The target is a DUF6086 family protein from Micromonosporaceae, possibly just one domain of it: MSYYFTISGDDVWDPALQTGLLYVALTEKVASMLGVDSGLKPAENDTCEVDSIAFSRFIGSLSEFYWASRHPVRKELIEGLLLTSLVIAERGSIAIPETLKENSVLREKIGEISKSM

The starting design is a minibinder of 88 residues: MKEVIELGNEALEKMKEKIPNKRIADYAIDYFNLQFHRLAWAYYYGGKSEEGEQKLEDFAKKTLKQLENNPELWEKIGEKWEEEAKNQ

The site combines a helical stretch of the target, from S56 to A68, with the loop carrying R70 and a segment from A95 to V105. The binder lays its second helix across this surface, while its first helix reaches toward the target's E102, and its fourth helix and tail meet R70. The structures and outcomes described here all come from computer prediction, judged where the two proteins meet, and none is measured.

The first trial makes the binder replacements D30→Y and H37→Y, and predicted affinity is far lower. Both sit on the second helix, where D30 forms a salt bridge with the target's K75 and H37 lies against T99 and L100, hydrogen bonding to the T99 backbone. The variant has no reliable bound pose. Lost charge or added bulk could be responsible, and the starting design remains the working design.

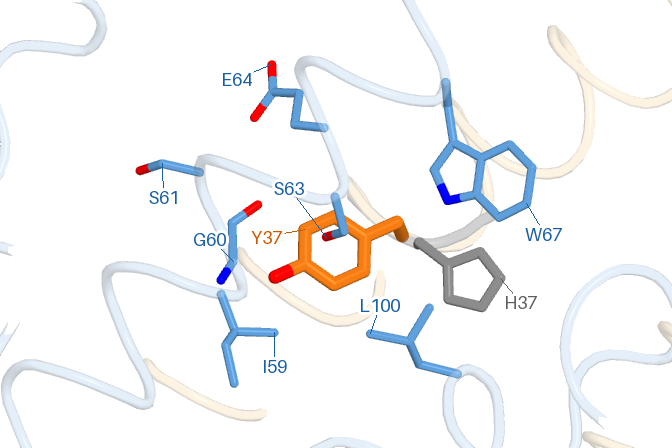
H37→Y is overlaid on the earlier pose near S63, E64, W67 and L100, with the old side chain gray, the new one orange and target residues blue. In every panel, a dashed line is a polar contact in that particular model; some don't hold up in repeat predictions, and the text doesn't count them.

With Y44→V, computed binding drops sharply. Near the end of the second helix, Y44 covers the target's A95, I96 and P97 and hydrogen bonds to the I96 backbone. Valine is much shorter and has no hydroxyl, so it probably cannot span this patch. No dependable pose emerges, and tyrosine stays.

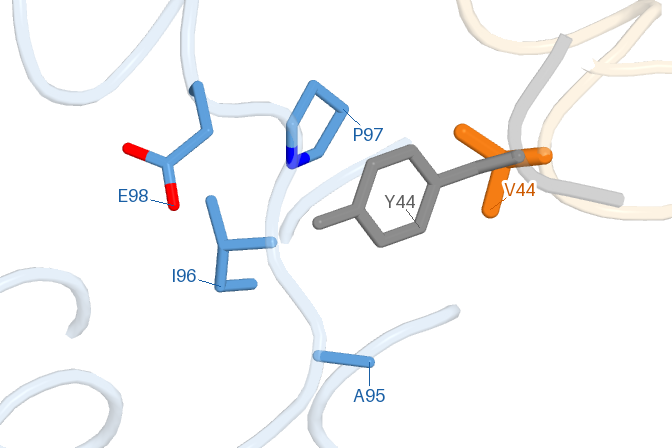
Y44→V is overlaid on the earlier pose beside the target's A95, I96 and P97.

Next comes R38→Y, which leaves predicted affinity much lower. R38 rests against the target's E64 and forms a salt bridge with it. The variant cannot be placed with confidence, plausibly because a neutral ring is a poor partner for that carboxylate. Arginine is retained.

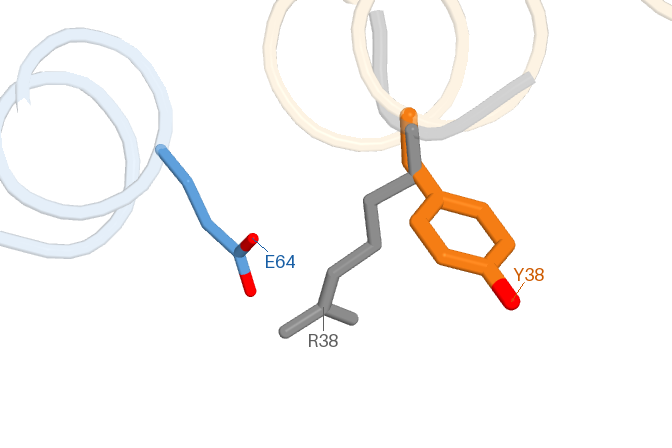
R38→Y is overlaid on the earlier pose next to the target's E64.

The fourth trial pairs L34→M with W81→Q, and computed binding goes down steeply. L34 touches the target's E64, W67 and A68, whereas methionine reaches only W67 and A68. On the fourth helix, glutamine still lies against R70, as W81 does, and adds a hydrogen bond to it. The binder's Y44 also gains a hydrogen bond to E98. These new bonds do not rescue the pair, which is set aside.

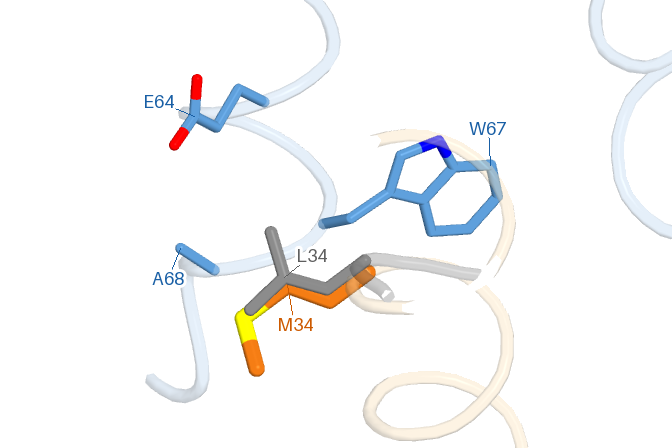
L34→M is shown with the target's E64, W67 and A68.

F36→Y and A40→P follow together, and predicted affinity is far lower. Tyrosine keeps the contact that F36 makes with the target's T99. A40 sits against P97, while proline only grazes P97 and T99. Proline lacks a backbone amide hydrogen and may distort the second helix, though the added hydroxyl at 36 could also cost something. Neither is kept.

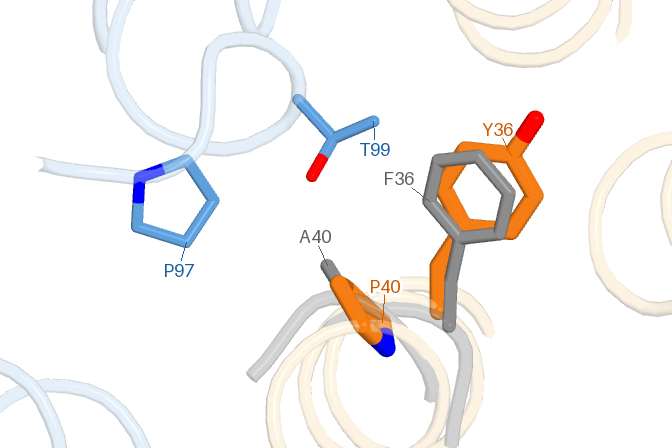
F36→Y and A40→P are shown with the target's P97 and T99.

When L34→M is made alone, computed binding goes down. Methionine again touches the target's W67 and A68 but misses E64, and branched leucine may simply fit this surface better. The loss is smaller than in the fourth trial, suggesting that W81→Q adds a penalty there, perhaps by taking a broad ring away from R70. Leucine stays.

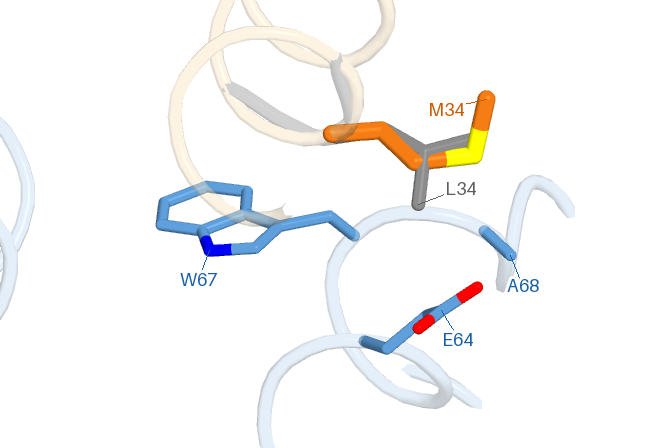
L34→M is shown beside the target's E64, W67 and A68.

The seventh trial combines N33→M and H37→N, and predicted affinity is higher. N33 touches the target's W67 and hydrogen bonds to N103, while methionine lies against both, offering a nonpolar surface suited to the tryptophan ring. N37 gives up histidine's contacts with T99 and L100, instead hydrogen bonding to S63 and touching W67. Elsewhere, the binder's N9 loses a hydrogen bond to S104. The gain belongs to the pair, and both replacements enter the working design.

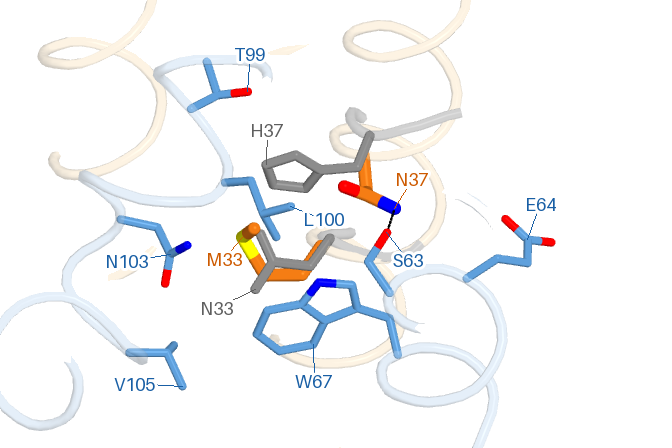
N33→M and H37→N are shown among the target's S63, W67, T99, L100 and N103.

With R38→G and A85→L, computed binding falls a long way. Glycine removes the side chain that pairs with the target's E64 and tends to destabilize helices. Leucine adds bulk where A85 sits against R70. No trustworthy pose is available to separate these effects, and both replacements are dropped.

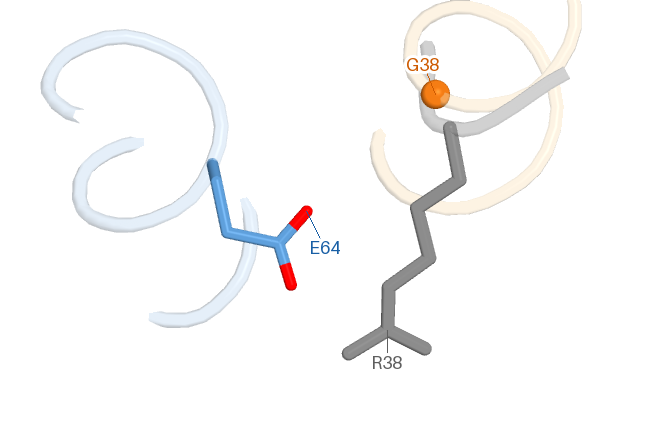
R38→G is overlaid on the earlier pose near the target's E64.

L34→F and A40→D come next, and predicted affinity is lower. In the working design L34 touches the target's W67 and A68, and phenylalanine extends this to E64. D40 keeps alanine's contact with P97 and adds hydrogen bonds to the side chain and backbone of T99, although the binder's I5 loses touch with T99. The added contacts do not explain the decline; partly burying a charge at 40 is one possible cost. The pair is not adopted.

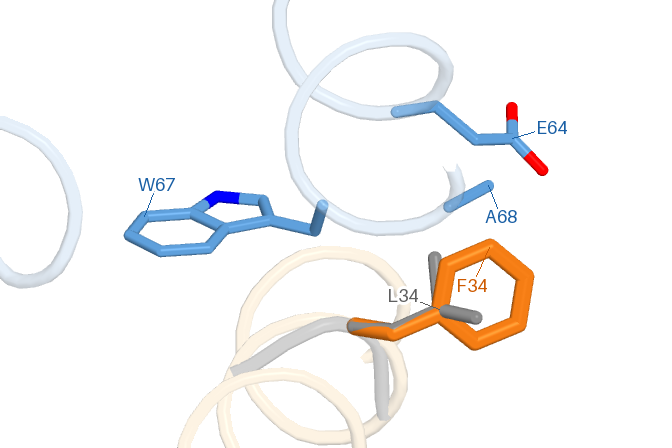
L34→F is shown with the target's E64, W67 and A68.

The tenth trial is F36→H, and computed binding goes down by a large margin. Histidine still rests on the target's T99 and now hydrogen bonds to it. Elsewhere, the binder's L12 and N37 gain contacts, while Y27 stops lying against R70. These shifts offer no clear explanation, but this position may prefer a fully nonpolar ring, which would also fit the earlier tyrosine variant. F36 remains.

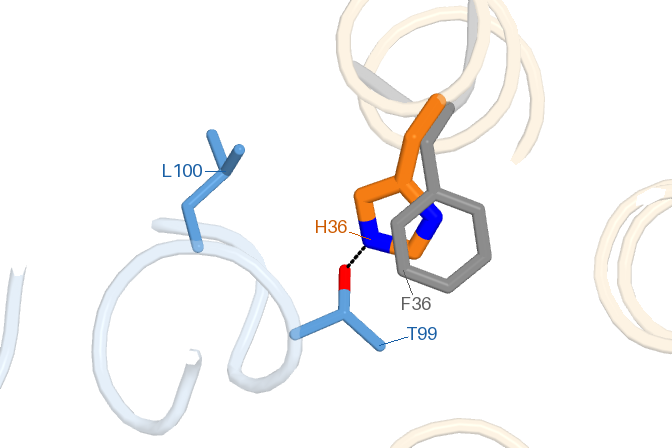
F36→H is shown beside the target's T99 and L100.

N37→M together with Q88→D gives a much lower predicted affinity. Methionine cannot reproduce N37's hydrogen bond to the target's S63. At the binder's tail, Q88 hydrogen bonds to the backbone of A68, R70 and H71, and aspartate is shorter and lacks its amide donor. Either loss could matter, but the variant has no convincing pose to inspect, and neither replacement is carried forward.

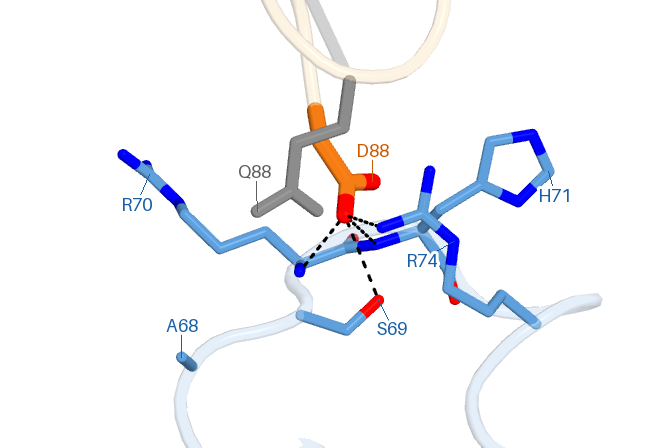
Q88→D is shown near the target's A68, S69, R70 and H71.

The twelfth trial makes G8→M on the first helix, and computed binding goes up. Glycine has no consistent contact with the target, whereas methionine reaches T99 and N103. The binder's I5 no longer touches E98 or T99, N9 stops lying against S104, and E84 settles against R70. The new side chain probably fills unused space, and it may also steady the helix. M8 joins the working design.

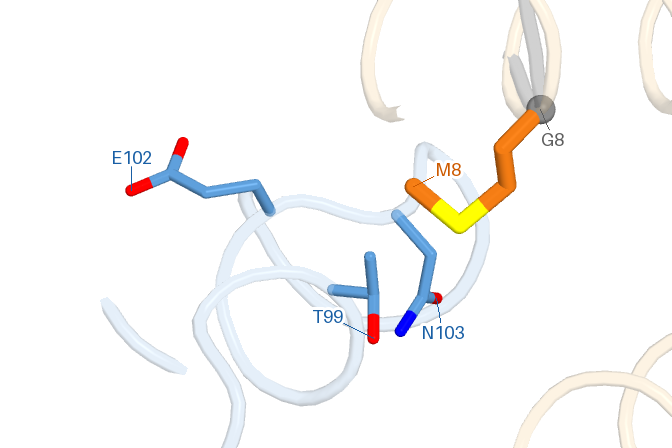
G8→M is shown with the target's T99, E102 and N103.

For D30→E with N37→R, predicted affinity is far lower. Glutamate preserves the charge that pairs D30 with the target's K75 but lengthens the reach, and arginine is much larger than the asparagine beside S63 and W67. The variant yields no reliable pose. Tyrosine, methionine and arginine at 37 all appear in such variants, hinting at limited room, although each comes with another replacement. D30 and N37 stay.

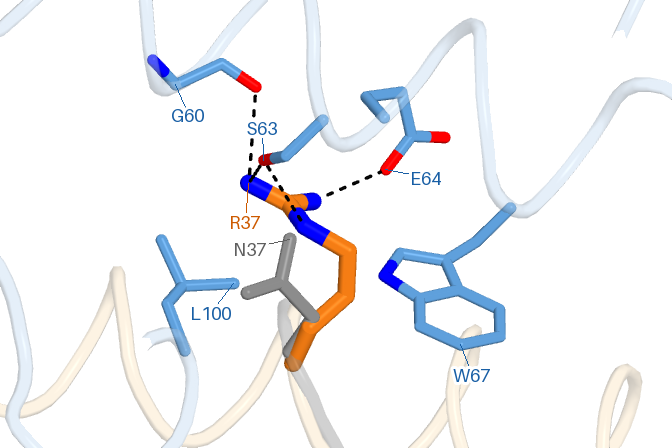
N37→R is overlaid on the earlier pose near the target's S63, E64, W67 and L100.

E84→D leaves computed binding about the same. On the fourth helix, E84 lies against the target's R70 and forms a salt bridge with it. The shorter aspartate keeps the contact without the bridge, suggesting that this particular ion pair contributes little. The working design keeps E84.

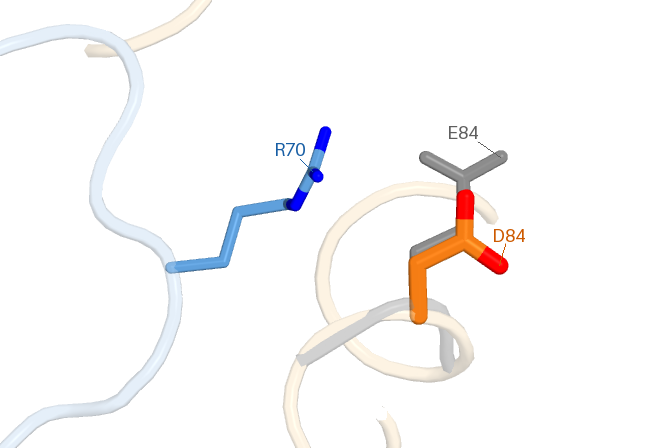
E84→D is shown next to the target's R70.

With W41→M, predicted affinity is far lower. W41 spreads over the target's I59, G60, I96, P97 and L100 and hydrogen bonds to S63. In the variant the binder shifts, leaving methionine against the target's G80, while the binder's M8, N9 and Y27 lose contacts with T99, N103 and R70, respectively. The broad indole, with its hydrogen bond donor, appears to anchor the whole pose, and it is retained.

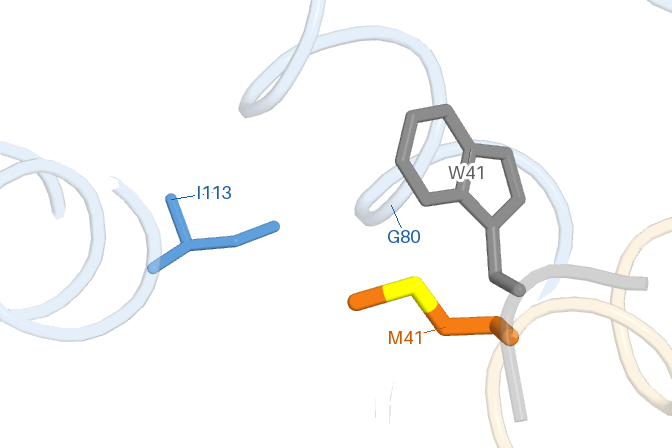
W41→M is shown with the earlier binder overlaid on the new pose, near the target's G80 and I113.

The sixteenth trial is Y45→F, and predicted affinity is essentially unchanged. At the end of the second helix, Y45 only brushes the target's S56 and R57, while phenylalanine rests on R57. The hydroxyl seems to matter little at this edge of the site, and Y45 stays.

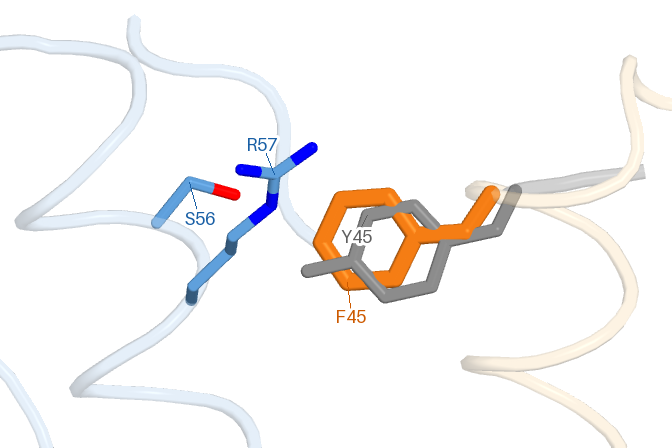
Y45→F is shown beside the target's S56 and R57.

The best design overall carries G8→M, N33→M and H37→N. It has a confidently modelled interface and much higher predicted affinity than the start, and its sequence is: MKEVIELMNEALEKMKEKIPNKRIADYAIDYFMLQFNRLAWAYYYGGKSEEGEQKLEDFAKKTLKQLENNPELWEKIGEKWEEEAKNQ

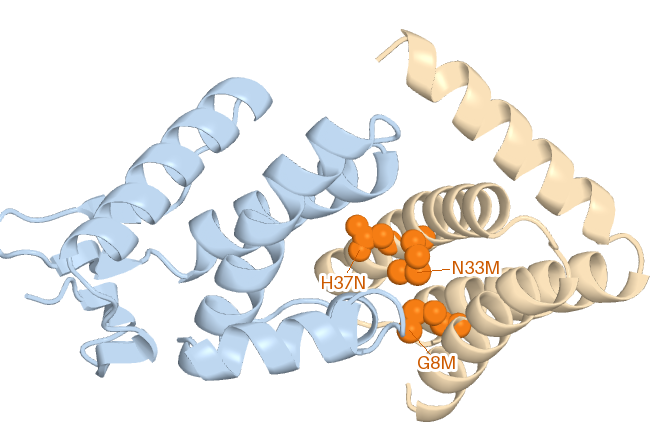
The whole final complex is shown with the target pale blue, the binder pale orange and the side chains that differ from the start as orange spheres.

For this target, the predictions favor an interface built on the binder's second helix. The clearest preferences are tryptophan at 41 over the nonpolar patch around the target's I59, I96 and L100, tyrosine at 44 over P97, phenylalanine at 36 against T99, leucine at 34 beside W67, and arginine at 38 opposite E64. Methionine at 33 and a small polar asparagine at 37 are favored as a pair around W67 and S63. On the first helix, methionine at 8 is preferred to glycine, reaching T99 and N103.

The evidence for keeping D30 opposite the target's K75, alanine at 40, and W81, A85 and Q88 around R70 is less direct, since these change only in combination. Position 84 tolerates either acidic side chain, and 45 either tyrosine or phenylalanine. The predictions argue against shrinking the aromatic anchors, removing the positive charge at 38 or making 36 more polar, and more tentatively against bulk at 37 and proline or aspartate at 40. An extra hydrogen bond is not enough reason to accept a replacement here, since several variants gain one while computed binding goes down.